User: The target is a two-component response regulator from Enterobacteriaceae, possibly just one domain of it.

Target sequence: MTAPLTLLIVEDETPLAEMHAEYIRHIPGFSHILLAGNLAQARMMIERFKPGLILLDNYLPDGRGINLLHELVQAHYPGDVVFTTAGQRYGNGV

Starting nanobody, numbered sequentially along the chain: QVQLQESGGGLVQAGGSLKLSCTASGLTSSINAMGWFRQIARKKREFVASIFSLDDFTNYLDSVKGRFIISRDDAKNTLYLQMNSLKPEDTAVYYCAASKYARLTLTASEVHYWGQGTQVTVSS

Backbone model:
Amino acid sequence: MTAPLTLLIVEDETPLAEMHAEYIRHIPGFSHILLAGNLAQARMMIERFKPGLILLDNYLPDGRGINLLHELVQAHYPGDVVFTTAGQRYGNGV
Amino acid sequence: QVQLQESGGGLVQAGGSLKLSCTASGLTSSINAMGWFRQIARKKREFVASIFSLDDFTNYLDSVKGRFIISRDDAKNTLYLQMNSLKPEDTAVYYCAASKYARLTLTASEVHYWGQGTQVTVSS
Repeated sequence: MTAPLTLLIVEDETPLAEMHAEYIRHIPGFSHILLAGNLAQARMMIERFKPGLILLDNYLPDGRGINLLHELVQAHYPGDVVFTTAGQRYGNGV
Repeated sequence: QVQLQESGGGLVQAGGSLKLSCTASGLTSSINAMGWFRQIARKKREFVASIFSLDDFTNYLDSVKGRFIISRDDAKNTLYLQMNSLKPEDTAVYYCAASKYARLTLTASEVHYWGQGTQVTVSS
């Protein structure tokens, strides 16, 4: 990979997506930042732009991010995926 | 900070052509998408066309597809809109727009930098 990394953020809440983007865009090496508000958009952007890093929320209007992760793993996608779900599962009082 | 300056507007007869330009200055490396919006009086700014900084991925409003061509000249930091086969309904103030982030569908609320606008008037 000789080009700067492309970041894709998959998050349906625009202010939160831009908050993540703004925090990361100052890290050297990321020159292109793509935002997708749902899984359908994310799949299209992954296919076209092959982002090296994907920040992925699990709860999206058209499904769960974990399903997209499974698709990428099964396809041996070379980019890295990091979940950004702020709502860690609660229910045990931890 | 990014500043955008449009030029190239004017009066043209229906069926004619105009080419708009938008010169960007300032921290232009922060821009991931540029585009054009237009505003017909008393209406919201309407998306016209966009282009990503990374490549030539472009999007167009359906009613201008095939008639308008968005392009850029990176050496001059200039965005263009070639408008062909102009119709009276294309009459509007055209705004150059830039966003820090690239999205497949760009709305006016997602634009971070606006130009001042240039009037395009298409007479019958």

Model: All structures and binding effects here are predicted by computation, not measured in a laboratory.

User: The first candidate changes the binder's N to F at position 32 and L to E at position 104. N32, in CDR1, touches target H32 and hydrogen-bonds to the target backbone at I33. L104, in CDR3, rests on target Q41, M44 and M45. Do these replacements strengthen, weaken or preserve binding?

Model: They weaken it, by this estimate, and no reliable bound arrangement emerges. Phenylalanine cannot make that hydrogen bond, and glutamate brings charge to a methionine patch, so either could be responsible.

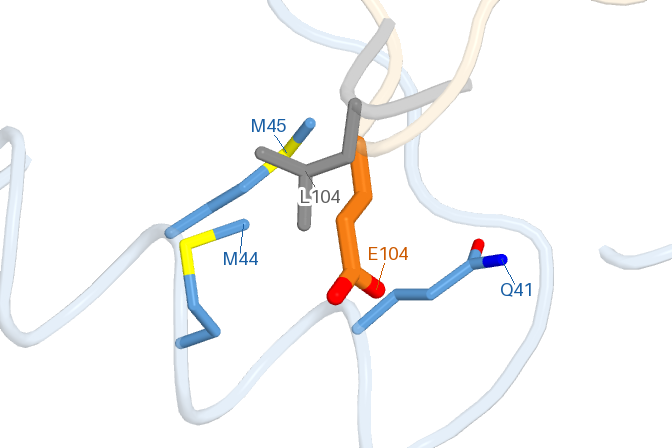
L to E at position 104 near target Q41, M44 and M45, with the old side chain gray, the new one orange and target residues blue. The close-ups each come from a single predicted structure, whose polar contacts are dashed; some don't hold up in repeat predictions, and the text doesn't count them.

User: Binder R103 forms a salt bridge with target E18 and leans on L35. With R to Q at position 103, would the nanobody lose grip?

Model: No, its predicted grip stays about the same. Q103 gives up the bridge but still touches L35, suggesting that the charge is dispensable. The baseline remains the starting design.

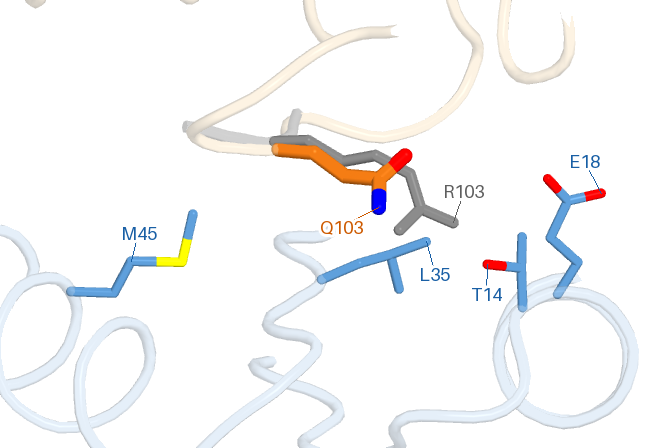
R to Q at position 103, with target T14, E18, L35 and M45.

User: In CDR2, D55 makes a salt bridge with target R48, and F57 lies against R48 and F49. With D to M at position 55 and F to Y at position 57, is binding tighter or looser?

Model: Neither; it is predicted to be similar, so neither replacement is kept. M55 reaches target T6, H32, L34 and F49, while Y57 touches only F49. Binder D56 gains a backbone hydrogen bond to R48, and binder L54 leaves F49. Gains and losses may cancel.

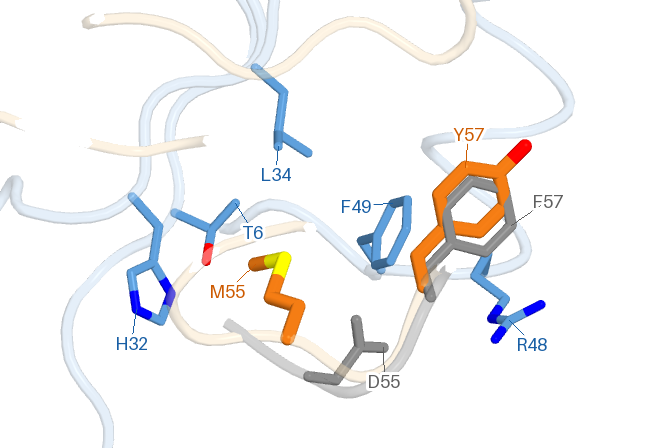
D to M at position 55 and F to Y at position 57, with target T6, H32, L34, R48 and F49.

User: Take N to D at position 32 with F to Y at position 57. The old residues touch target H32 and I33, and R48 and F49, respectively. Does this make a weaker binder?

Model: No, a stronger one in the prediction, and it becomes the baseline. D32 keeps the asparagine's contacts, adding a salt bridge with target R25 and a hydrogen bond to H32. Y57 packs as phenylalanine does. The new charge pair is a plausible cause, though the replacements are not separated.

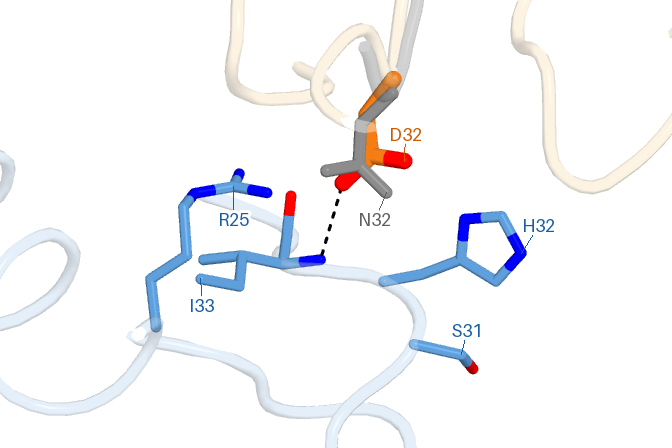
N to D at position 32, with target R25, S31, H32 and I33.

User: Rate L to Y at position 54 with H to R at position 112. Binder L54 sits against target H32 and F49, and binder H112 hydrogen-bonds to E18.

Model: Neutral, most likely, so the baseline stands. Y54 touches target H32 and L34 and bonds to the I33 backbone, while R112 finds no lasting partner. Binder D32 loses both hydrogen bonds and binder F52 leaves M45, perhaps offsetting the tyrosine's new contacts.

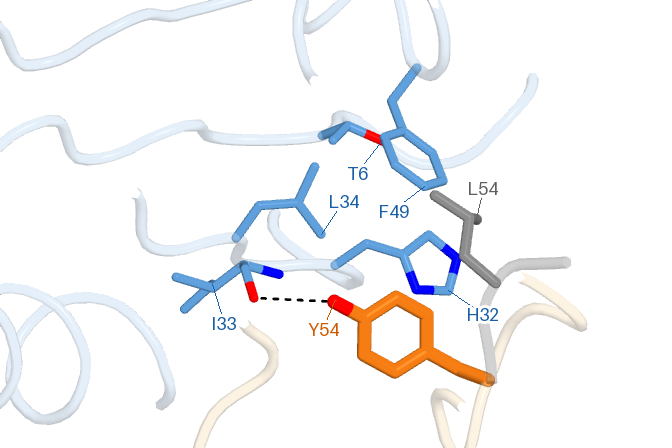
L to Y at position 54, with target T6, H32, I33, L34 and F49.

User: What is your estimate for L to E at position 54 with D to Y at position 55? L54 contacts target H32 and F49, while D55 pairs with R48 and touches F49.

Model: Binding is expected to weaken, and the model cannot place the binder with confidence. Charge beside F49 may be costly, or tyrosine may be too bulky. Both replacements are dropped.

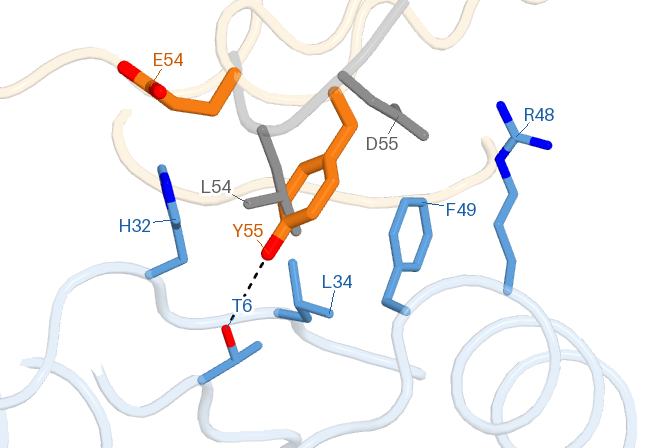
L to E at position 54 and D to Y at position 55, with target T6, H32, L34, R48 and F49.

User: Would D to Q at position 55 alone loosen the grip, given the aspartate's salt bridge with target R48 and contact with F49?

Model: No, the predicted grip tightens greatly, and Q55 joins the baseline. It hydrogen-bonds to R48 and still touches F49, while binder L54 gains target L34. A neutral amide may be easier than a charge to shield from water beside F49, though the contacts hardly explain so large a gain.

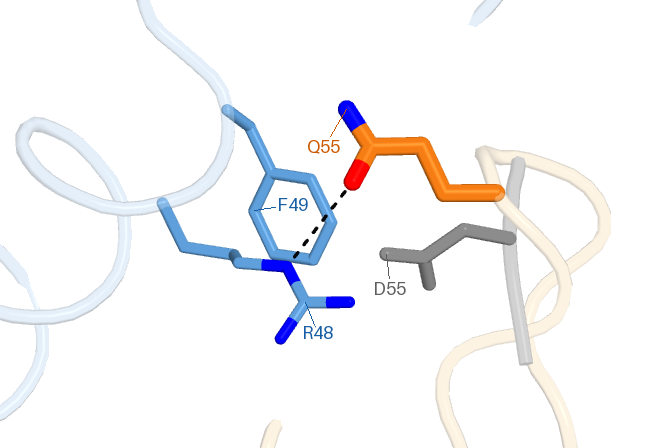
D to Q at position 55, with target R48 and F49.

User: Binder R103 still bridges to target E18 and touches L35. Does R to F at position 103 bind more tightly or more loosely than the baseline?

Model: Far more loosely, according to the prediction. F103 lies against target T14 and L35, and binder Q55 loses its bond to R48. Since glutamine is tolerated without the bridge, the likelier problem is a rigid, nonpolar ring where a flexible, polar chain fits.

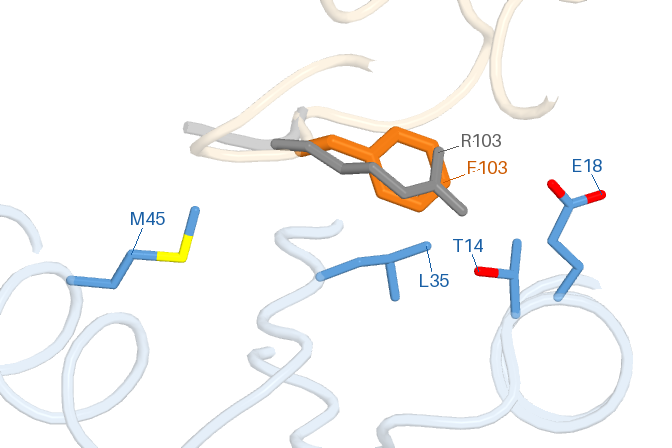
R to F at position 103, with target T14, E18, L35 and M45.

User: In CDR3, K100 forms a salt bridge with target E22 and a backbone hydrogen bond to R25, while E110 only grazes target T14. Do K to I at position 100 and E to Y at position 110 make a weaker binder?

Model: Yes, much weaker as modelled, with no dependable picture of the complex. Isoleucine cannot pair with E22, which may matter, but the tyrosine's share is unknown.

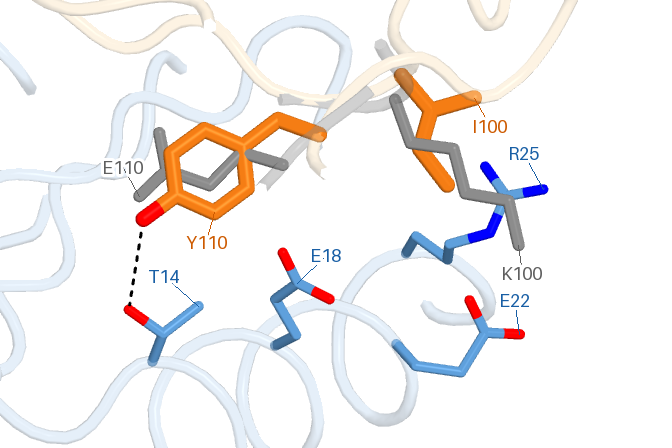
K to I at position 100 and E to Y at position 110, with target T14, E18, E22 and R25.

User: Rate D to V at position 32 with Y to F at position 101. D32 hydrogen-bonds to target H32 and the I33 backbone. Binder Y101 covers target E18, A21, E22, I33 and L35, and hydrogen-bonds to E22.

Model: Very harmful, most likely, and the binder's computed position is too uncertain to read contacts from. Both replacements remove hydrogen-bonding groups, so this candidate cannot show which loss matters.

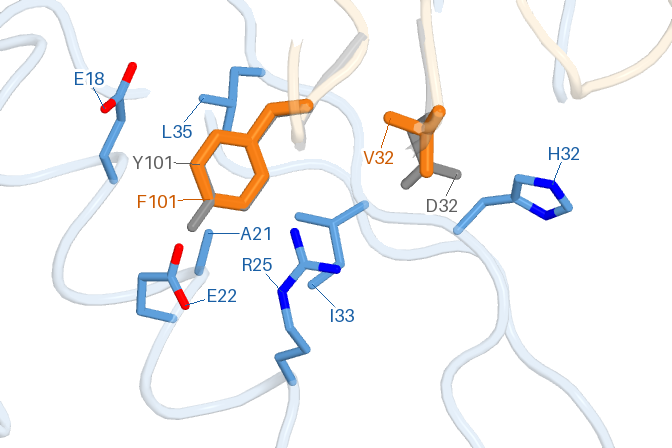
D to V at position 32 and Y to F at position 101, with target E18, A21, E22, R25, H32, I33 and L35.

User: Binder K100 and Y101 both bond to target E22. Does K to Q at position 100 with Y to F at position 101 strengthen, weaken or preserve binding?

Model: It weakens binding, by this estimate. Q100 keeps the backbone bond to target R25 and rests against it, and F101 covers E18, A21, I33 and L35. Neither holds E22 any longer, which may explain the decline.

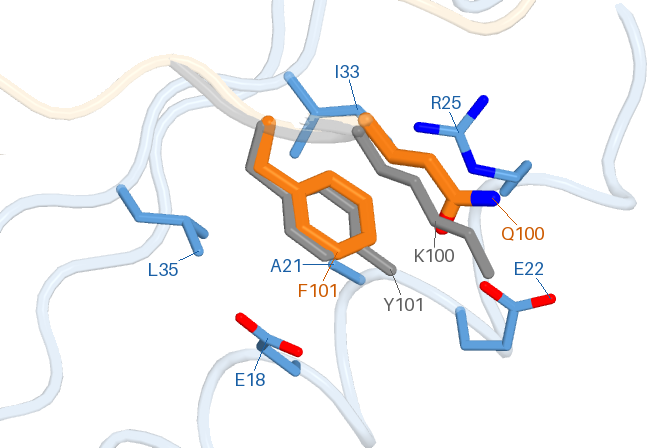
K to Q at position 100 and Y to F at position 101, with target E18, A21, E22, R25, I33 and L35.

User: Would Y to F at position 101 alone, removing the hydroxyl that bonds to target E22, cost any grip?

Model: No, the computed grip is about the same, and the baseline keeps Y101. F101 retains the packing and adds target R25, with which binder D32 regains a salt bridge. The hydroxyl seems optional, pointing to the lost lysine as the previous candidate's main problem.

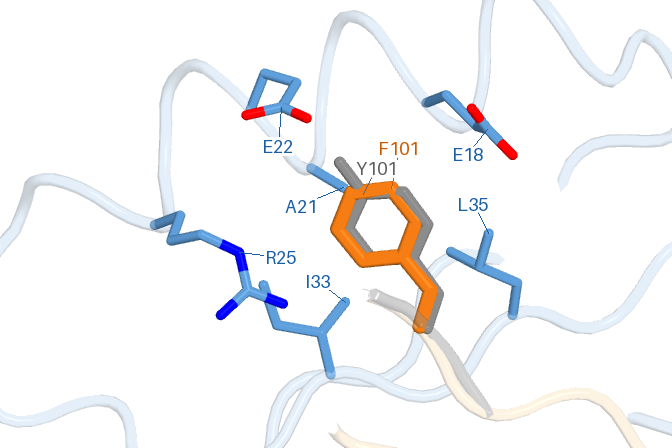
Y to F at position 101, with target E18, A21, E22, R25, I33 and L35.

User: Now combine A to E at position 33 with Y to F at position 101. Binder A33, in CDR1, has no persistent target contact, and Y101 bonds to target E22. Tighter or looser?

Model: Tighter, in the prediction, and both replacements enter the baseline. F101 packs as it does alone, when it is neutral, so E33 seems to supply the gain, at least alongside F101. Yet E33 has no stable target partner, so the contacts leave this unexplained.

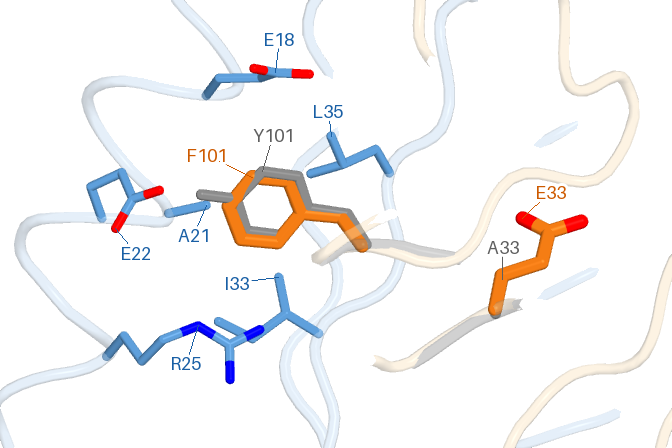
A to E at position 33 and Y to F at position 101, with target E18, A21, E22, R25, I33 and L35.

User: Does K to R at position 100 make a weaker binder, given the lysine's links to target E22 and R25?

Model: No, predicted binding is essentially unchanged, and K100 stays. Arginine preserves both links, although its charge sits near the positive R25. Either basic side chain appears to satisfy E22.

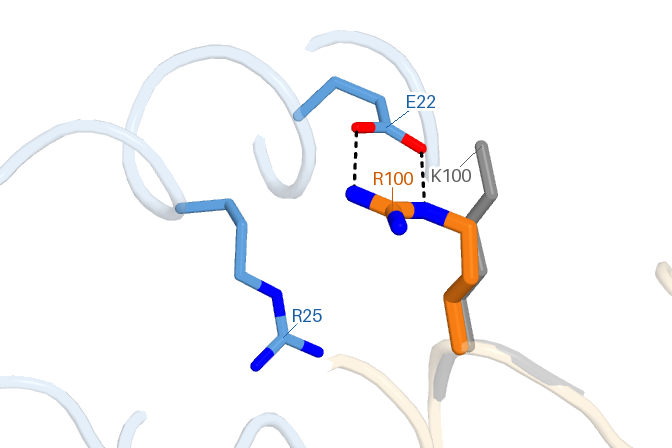
K to R at position 100, with target E22 and R25.

User: Rate D to V at position 32 with K to R at position 100. D32 bonds to target R25, H32 and I33, and K100 to E22 and R25.

Model: Very harmful, most likely. R100 keeps its links, but V32 makes no sustained contact. Binder F52 loses target M45 and binder L54 loses L34 and F49, though D56 gains a backbone bond to R48. With arginine neutral alone, valine is the probable culprit, lacking the aspartate's charge and hydrogen bonds.

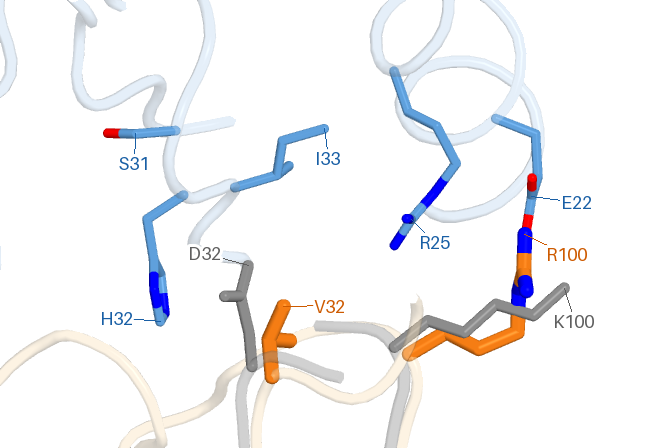
D to V at position 32 and K to R at position 100, with target E22, R25, S31, H32 and I33.

User: Binder F52, in CDR2, nestles against target L34, M45 and F49, while R103 contacts E18 and L35. What is your estimate for F to E at position 52 with R to L at position 103?

Model: Binding is expected to weaken sharply. E52 hydrogen-bonds to target H32 but keeps only F49 of its old partners, and L103 keeps only L35. Binder D32 loses its bond to H32, L54 leaves L34, and L104 leaves Q41. Charge in a hydrophobic patch probably hurts, though leucine may contribute too.

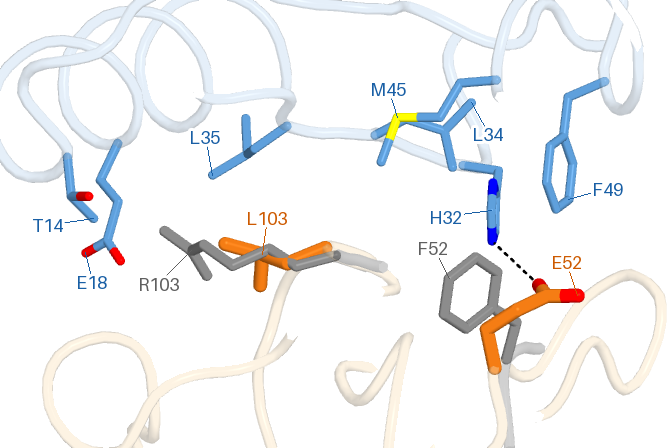
F to E at position 52 and R to L at position 103, with target T14, E18, H32, L34, L35, M45 and F49.

User: Would L to K at position 54 with F to N at position 101 loosen the grip? L54 touches target H32, L34 and F49, and F101 spans E18, A21, E22, R25, I33 and L35.

Model: Yes, the modelled grip loosens greatly. K54 retains only H32, while N101 touches L35 and hydrogen-bonds to R25. Binder K100 loses its bridge to E22, and binder T105 its hydrogen bond to Q41. Both replacements give up hydrophobic packing, so either may be to blame.

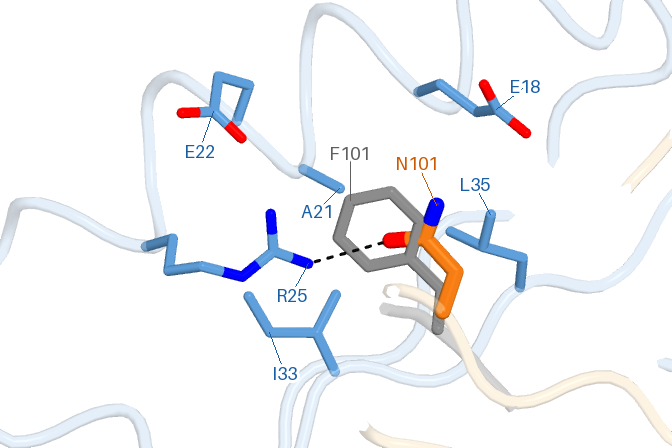
F to N at position 101, with target E18, A21, E22, R25, I33 and L35.

User: With F to L at position 101, replacing the ring that spans that same target surface, is binding tighter or looser?

Model: Looser, by prediction, so F101 stays. L101 reaches only target E18, I33 and L35. Binder R103 trades its E18 bridge for a hydrogen bond to T14, and T105 lets go of Q41. Hydrophobicity alone seems insufficient without a ring's breadth.

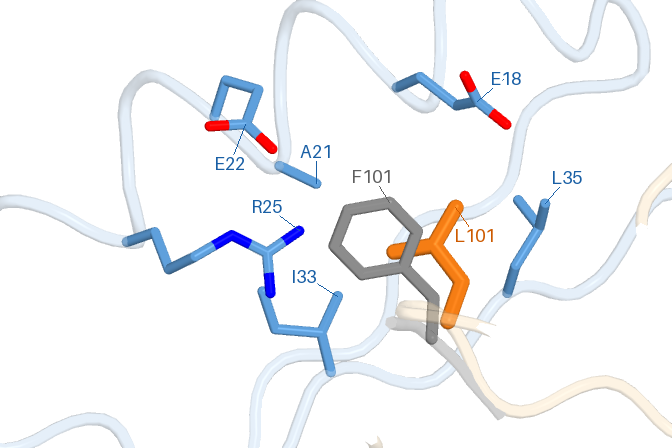
F to L at position 101, with target E18, A21, E22, R25, I33 and L35.

User: Which design is best overall?

Model: The current baseline, carrying D32, E33, Q55, Y57 and F101, is predicted to bind far better than the start, with a confidently modelled interface.

Its sequence: QVQLQESGGGLVQAGGSLKLSCTASGLTSSIDEMGWFRQIARKKREFVASIFSLQDYTNYLDSVKGRFIISRDDAKNTLYLQMNSLKPEDTAVYYCAASKFARLTLTASEVHYWGQGTQVTVSS

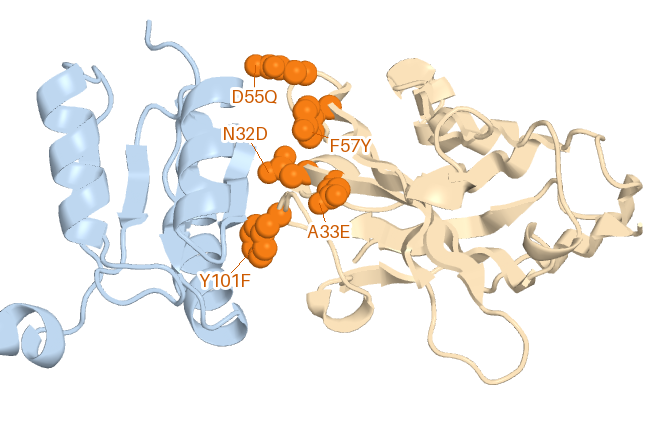
The whole final complex, with the target pale blue, the binder pale orange and side chains that differ from the start as orange spheres.

User: What does this target want from a binder?

Model: In CDR3, the predictions favor an aromatic ring at 101 and lysine or arginine at 100, facing target E22. Position 103 accepts arginine or glutamine. Binder A102 pairs backbone to backbone with target I33 and L35, while L104 covers Q41, M44 and M45.

In CDR1, they favor aspartate at 32, engaging target R25, H32 and I33, and glutamate at 33, for unclear reasons. In CDR2, they favor hydrophobic F52 and L54 and aromatic Y57 around target F49, with glutamine at 55, although its bond to R48 is absent from the final model.

They argue against valine at 32, phenylalanine at 103, an uncharged residue at 100 and a smaller, nonaromatic one at 101. Charges at 52, 54 and 104 also look unfavorable, though these appear only alongside other replacements.